Side-chain replacements in a minibinder against an HK97 gp10 family phage protein

The starting design was a helical minibinder of 70 residues, modelled with its fourth helix lying against a largely helical surface of the target, an HK97 gp10 family phage protein from Hyphomicrobiales. All structures and effects on binding described here were inferred by computation, and none was observed in an experiment.

Target sequence: MATLSFSAAVAQWADKVEGAVEAIFKEATHEVVEEMQKPIGQGGRMRVDTGFLRASLLASSTSMPAINASVNPVAGGSYAADFGQIEAVIAGADIGDTLYFGYTASYAGHREYGANGQPADGFVRLAAQNWPLIVERKASDLKARLGL

Starting binder sequence: GKVKKYAKELIELVKKDRKSATKLMKEIKKELSDEQKKEFKKEIKKYMKKGGLSLADYTLIIILIVFFLN

This is the structural model for those sequences.
Amino acid sequence: MATLSFSAAVAQWADKVEGAVEAIFKEATHEVVEEMQKPIGQGGRMRVDTGFLRASLLASSTSMPAINASVNPVAGGSYAADFGQIEAVIAGADIGDTLYFGYTASYAGHREYGANGQPADGFVRLAAQNWPLIVERKASDLKARLGL
Amino acid sequence: GKVKKYAKELIELVKKDRKSATKLMKEIKKELSDEQKKEFKKEIKKYMKKGGLSLADYTLIIILIVFFLN
């Protein structure tokens, strides 16, 4: 068991905490995104028909992804969400960076906020409201794994 | 009092100097009684409700509370 000066021991512990902050931020971000994407039948709030809305989610470290009105779902079609791009953006982020997540489907805002007499689904807003609880859970899990 | 001073200092350090915020939390863990730690968490919650904190600041505060005080 190595003994360190009190000053060195304090710095070592602080580095563990700071190293964990980035991991927790990325893991919490990933979980919020998964919650946004969760279908109603699985306890979420996203209505899924062809999967086009779910598949239209993009992440960016520089700007909000733009609506792409030139691409629309085909009736009876099937679209699968691909987290690869999203995970790459999350993995590349530092804490303090702003990450943008946006649906490029032209009707995403109508689904989220409600339109034409239909109620708001709130799949983004309500998932984001869980941030404090998600962070607390991720931090508790990591604290236990580190023996802190 | 002492608890309120610590709470204010943490909020300021989280915005400016995250290493110092971590060192302060270690001092708080050492110096405060269990009852004072509960009061500290309550005081921090008031600051977090006021706004003016970035998501990164808010996240760091939650992590520090969990790591040092829970």

Along helix 4, binder residues L55, Y58, T59 and I62 met the target's stretch from W131 to E136. Binder I63 and F67 reached into a hydrophobic area that included target I24, while V66 and N70 made backbone hydrogen bonds to target K143. Binder F68 rested on target W13, and helix 2 contributed T22 against target A14. Each step made one replacement in the incumbent, meaning the best design up to that point.

The first step, L55Y, changed a helix 4 leucine that lay against target W131. Predicted binding was about the same, and the starting design remained the incumbent. The tyrosine also lay against W131, so its ring seemed to add little to what the leucine supplied.

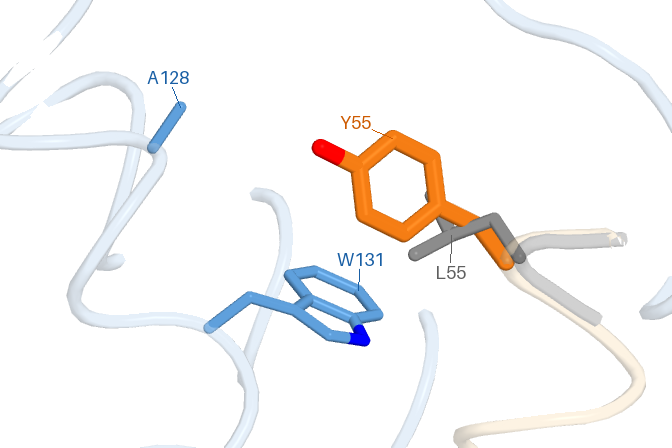
L55Y beside target A128 and W131, with the old side chain in gray, the new one in orange and target residues in blue. Each close-up shows one of several predicted models, with close polar atoms joined by dashes; the text goes by what most predictions agree on, which may be fewer bonds.

Next came I63M, at a helix 4 isoleucine nestled against target V21, I24 and V135. The replacement was predicted to diminish binding and was dropped. The variant could not be placed on the target reliably, leaving its contacts unknown. Flexible methionine may have suited this patch less well than the stiffer, branched isoleucine.

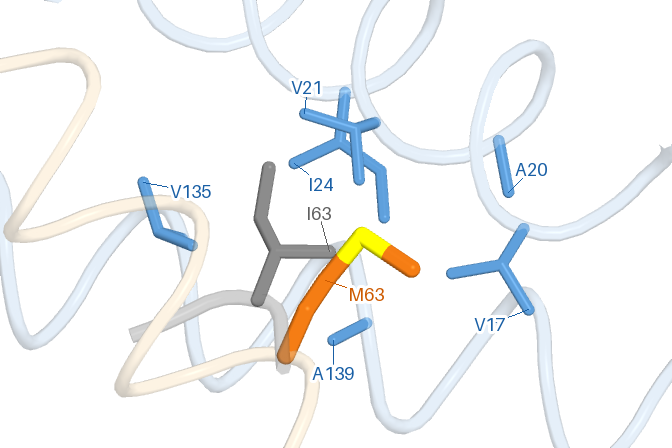
I63M among target V17, A20, V21, I24, V135 and A139.

Y58Q exchanged a helix 4 tyrosine, which leaned on target P132, for glutamine. This was predicted to boost binding, and the variant became the incumbent. The glutamine found no lasting partner on the target, while binder I63 lost target V135 and binder F67 lost target I24. The contacts therefore did not explain the gain.

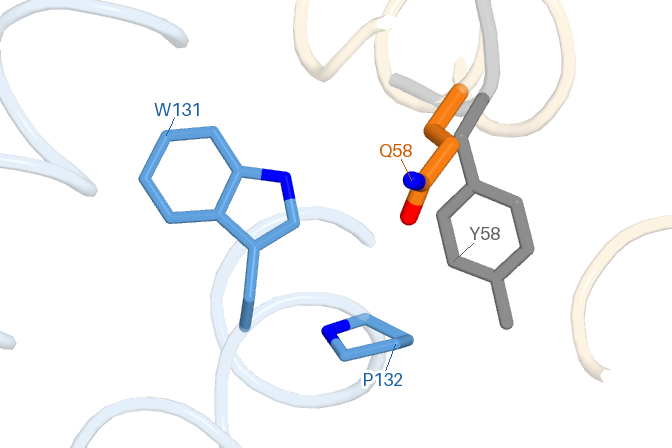
Y58Q near target W131 and P132.

With L55F, phenylalanine took the place of the leucine against target W131. Computed binding hardly moved, so the leucine stayed. F55 kept the contact and added a backbone hydrogen bond to W131, but binder F67 parted from target V17, and the two effects may have offset each other.

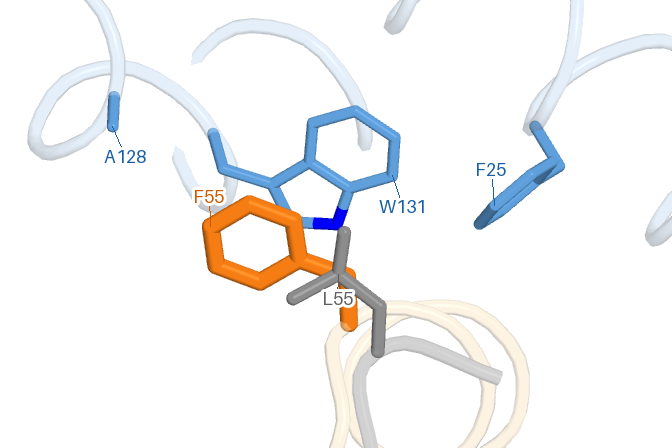
L55F with target F25, A128 and W131.

On helix 2, R18T shortened an arginine that only grazed target E18 and I95. The step left predicted binding essentially unchanged and was not kept. The threonine settled against target E18, and binder F67 again lost target V17. Trading one marginal contact for another apparently mattered little.

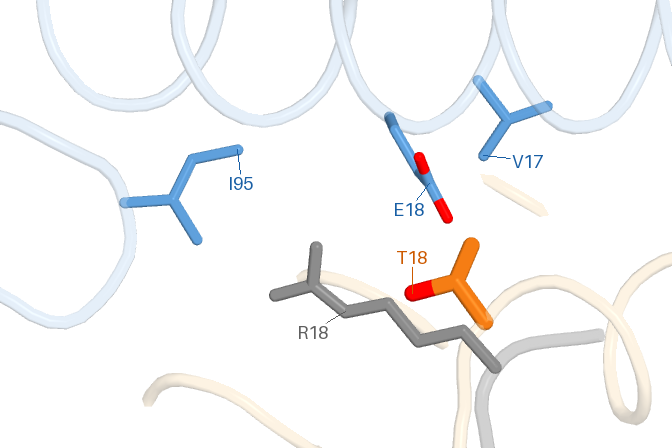
R18T near target V17, E18 and I95.

D57H replaced a helix 4 aspartate that had no consistent contact with the target. The incumbent held, as the prediction showed no real change in binding. The histidine made no stable contact either, which suggested that this position lay outside the working face of the helix.

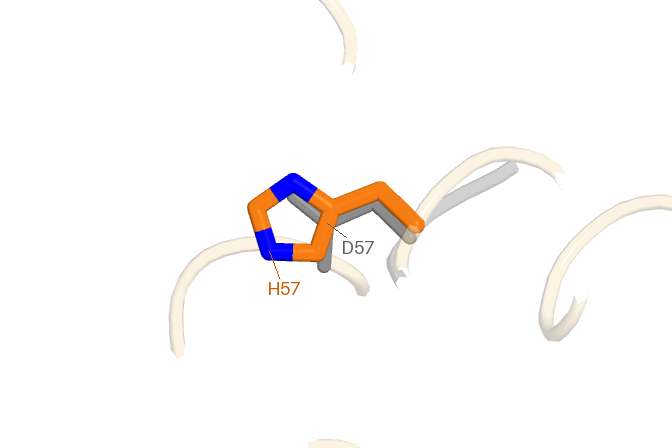
D57H, with no target residue near enough to be drawn.

At the binder's C-terminus, N70E altered a loop asparagine with a backbone hydrogen bond to target K143. Binding was expected to stay much the same, and the asparagine was retained. The hydrogen bond survived, as backbone bonds often do when a side chain changes. The binder shifted, however, its F67 lost target V17, and the glutamate sat near the like charge of target E136, which may have cancelled any attraction to the lysine.

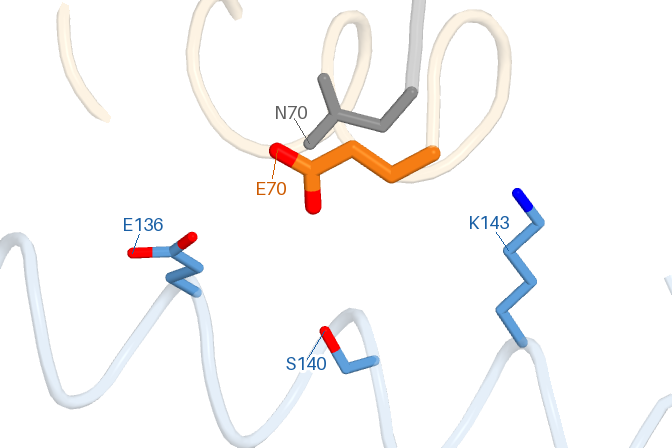
N70E beside target E136, S140 and K143.

F67M removed a ring near the end of helix 4 that touched target V17, A139, K143 and L148. Diminished binding was predicted, and the replacement was rejected. The methionine touched only target W13, and binder V66 lost target S140. A broad, rigid ring probably filled this site in a way that a slender chain could not.

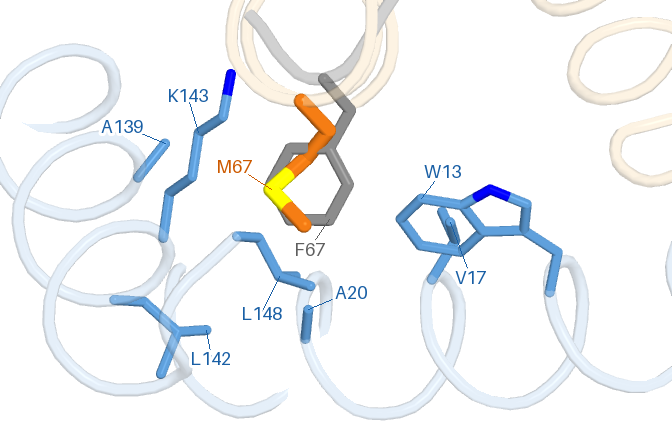
F67M with target W13, V17, A20, A139, L142, K143 and L148.

In K26L, leucine replaced a helix 2 lysine that just brushed target F6 and V10. A predicted boost in binding made this the new incumbent. The leucine lay against target V10 and W13, binder T22 gained target W13, and binder K23 gained target F6 and V10. Although binder F67 lost target V17 and A139, swapping a charge for a nonpolar group seemed to seat helix 2 better on this greasy surface.

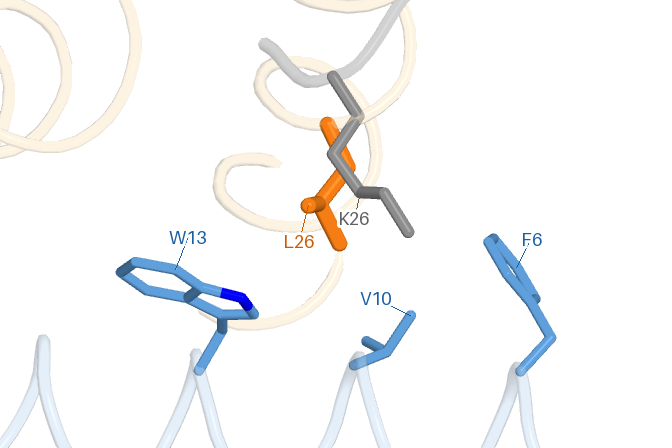
K26L facing target F6, V10 and W13.

A56L enlarged a helix 4 alanine that scarcely reached target F25. The larger residue was predicted to boost binding and was carried forward. L56 met target F25 and I95, probably filling space that a methyl group had left open. Binder T22 also gained contact with target A14, and binder L55 formed a backbone hydrogen bond to target W131.

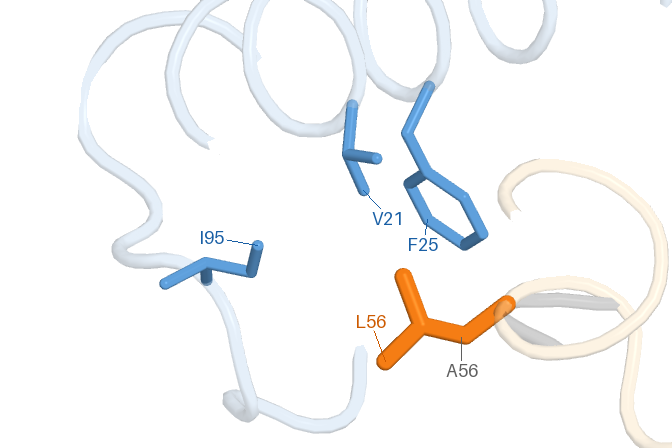
A56L near target V21, F25 and I95.

T22V swapped a hydroxyl for a methyl group on the helix 2 threonine lying against target W13 and A14. Modelled binding stayed about level, and the incumbent stood. Valine kept both contacts and added target V17. The two side chains have nearly the same shape, which may have mattered more here than polarity.

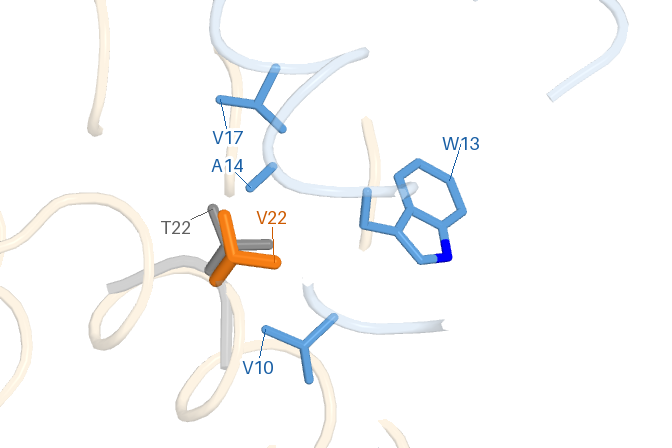
T22V beside target V10, W13, A14 and V17.

F67A cut back the phenylalanine that by then touched target W13, A20, L142, K143 and L148. This step was predicted to diminish binding sharply, and F67 stayed. Alanine reached only target W13. Helix 2 loosened too, with binder T22 and L26 losing target W13 and binder K23 losing target F6. Taken with the milder loss for methionine, this suggested that the ring's bulk anchored the wider interface.

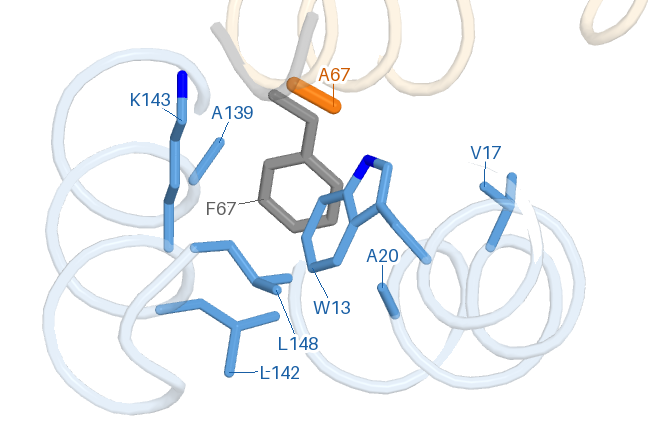
F67A with target W13, V17, A20, A139, L142, K143 and L148.

L64F put a ring in place of the helix 4 leucine touching target V17. It made no appreciable difference to predicted binding and was set aside. The phenylalanine still touched only V17, so its extra surface apparently found nothing more to cover.

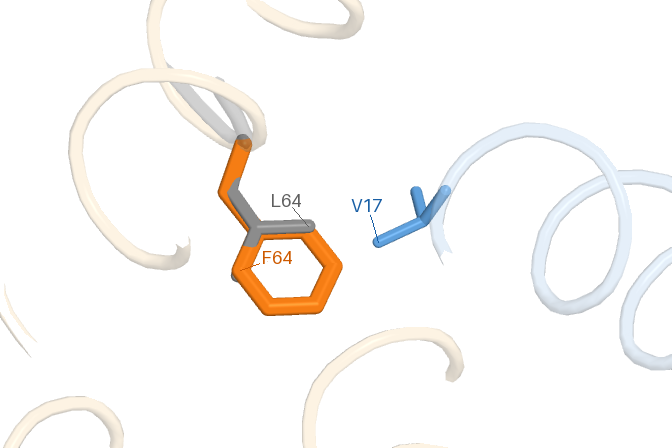
L64F next to target V17.

K23A trimmed a helix 2 lysine that lay along target F6 and V10. Binding was computed to be similar, leaving the incumbent in place. Alanine kept both contacts, implying that the long chain was dispensable. Elsewhere binder L26 gained target A9, binder T22 lost target A14, and a salt bridge that had formed between binder R18 and target E18 disappeared.

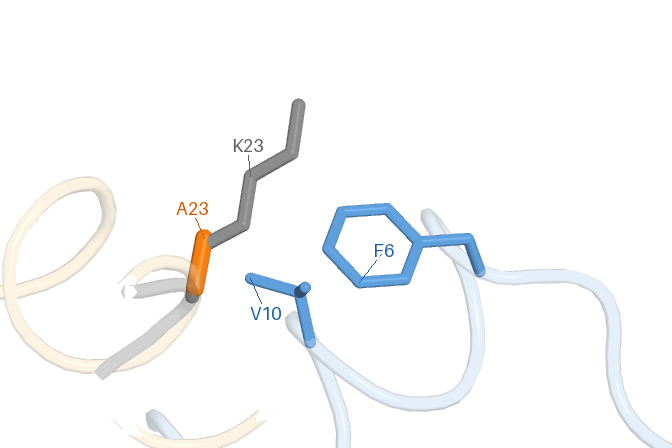
K23A beside target F6 and V10.

F68I changed the helix 4 phenylalanine resting on target W13. The prediction was neutral for binding, and the replacement went no further. Isoleucine held the same contact, while binder L26 gained target F6 and binder F67 regained target A139. Unlike its neighbour, position 68 seemed not to need a ring.

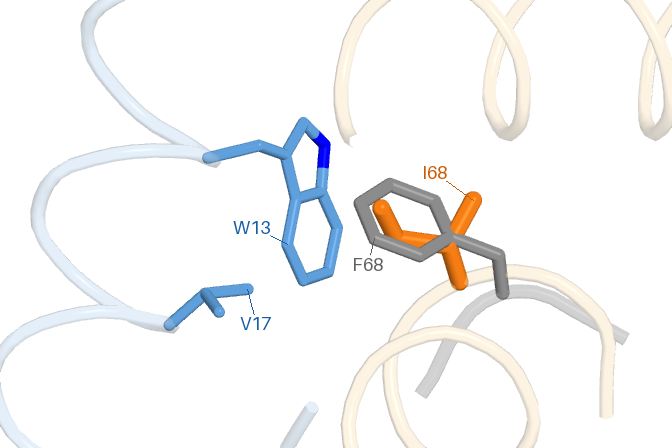
F68I near target W13 and V17.

R18Y substituted tyrosine for the helix 2 arginine, now salt-bridged to target E18. It was predicted to diminish binding, so the arginine remained. The tyrosine lay against E18 without pairing charges. Binder K19 gained target A14 and binder F67 gained target L146, but binder T22, L26 and I63 lost target A14, W13 and A20, respectively. Since threonine had been tolerated here earlier, and K23A had shed the salt bridge harmlessly, disturbance by the bulky ring seemed likelier than lost charge alone.

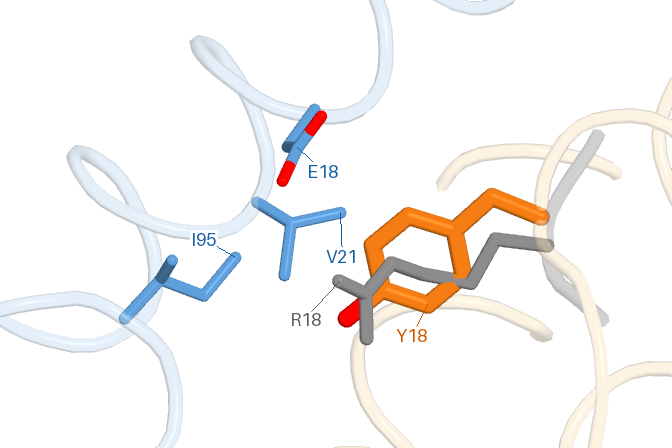
R18Y near target E18, V21 and I95.

I63W introduced tryptophan where the helix 4 isoleucine sat against target A20, V21 and I24. Predicted binding was greatly diminished, and the variant was discarded. The tryptophan kept those partners and added target A139, L142 and K143, while binder Q58 and T59 gained target W131 and I24, respectively. Yet binder K23 lost target F6 and V10, and binder L26 lost V10 as well. The oversized ring may have levered helix 2 away, so that more local contact gave a poorer overall fit.

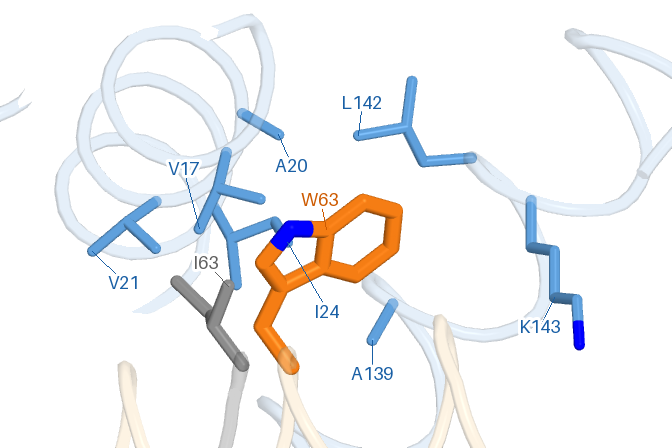
I63W among target V17, A20, V21, I24, A139, L142 and K143.

K19R kept the positive charge of a helix 2 lysine touching target V10. No clear change in binding was predicted, and the lysine was kept. The arginine touched target A11 instead, apparently an even exchange at the rim of the interface.

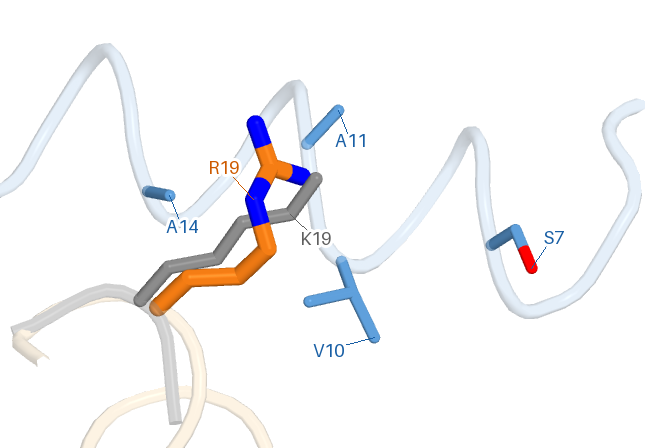
K19R beside target S7, V10, A11 and A14.

L55F was then tried on the current incumbent, whose leucine both lay against target W131 and made a backbone hydrogen bond to it. Here the replacement was predicted to boost binding, and it was adopted. F55 preserved both interactions and also reached target A128, although binder R18 lost its salt bridge to target E18. The same replacement had been neutral before K26L and A56L, so those changes may have positioned the helix to make use of the ring.

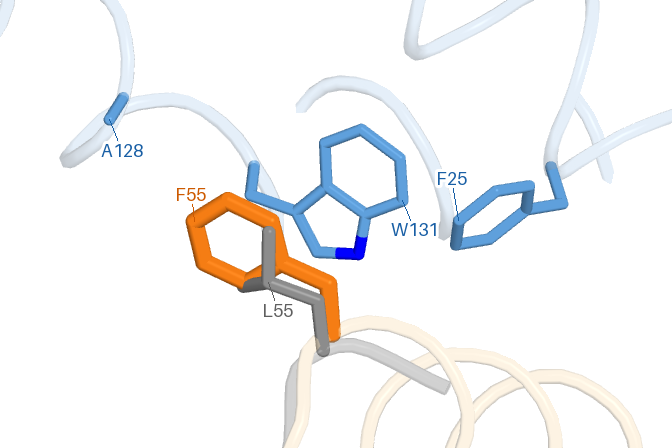
L55F with target F25, A128 and W131.

The best design overall thus combined K26L, L55F, A56L and Y58Q. Together they were predicted to boost binding greatly over the start, and the interface was modelled with confidence.

Final binder sequence: GKVKKYAKELIELVKKDRKSATKLMLEIKKELSDEQKKEFKKEIKKYMKKGGLSFLDQTLIIILIVFFLN

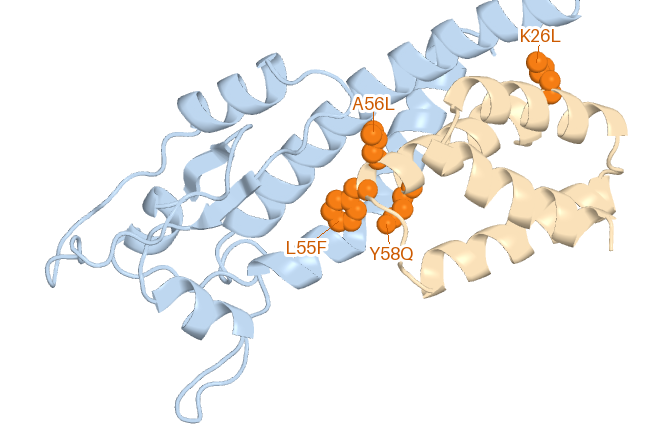
The whole final complex, with the target in pale blue, the binder in pale orange and side chains that differ from the start as orange spheres.

The predictions favored a mostly hydrophobic binder face, carried by helix 4 and supported by helix 2. Its most sensitive positions were 63, where a branched isoleucine fitted target A20, V21 and I24, and 67, where a phenylalanine ring met target A20, L142, K143 and L148. Leucine was favored at binder 26, against target V10 and W13, and at binder 56, against target F25. With those present, phenylalanine was favored at binder 55, beside target A128 and W131. Glutamine was preferred to tyrosine at binder 58 for unclear reasons, though it ended up touching target W131. Binder T59 hydrogen-bonded to that tryptophan, and binder I62 and V66 continued the nonpolar face, but alternatives to these were not tested.

The predictions argued against methionine or tryptophan at binder 63, methionine or alanine at 67, and tyrosine at 18, and were indifferent to the replacements tried at 19, 22, 23, 57, 64, 68 and 70. Overall, they favored preserving the fit at binder 63 and 67 while covering the target's neighbouring hydrophobic patches with nonpolar side chains of matching size.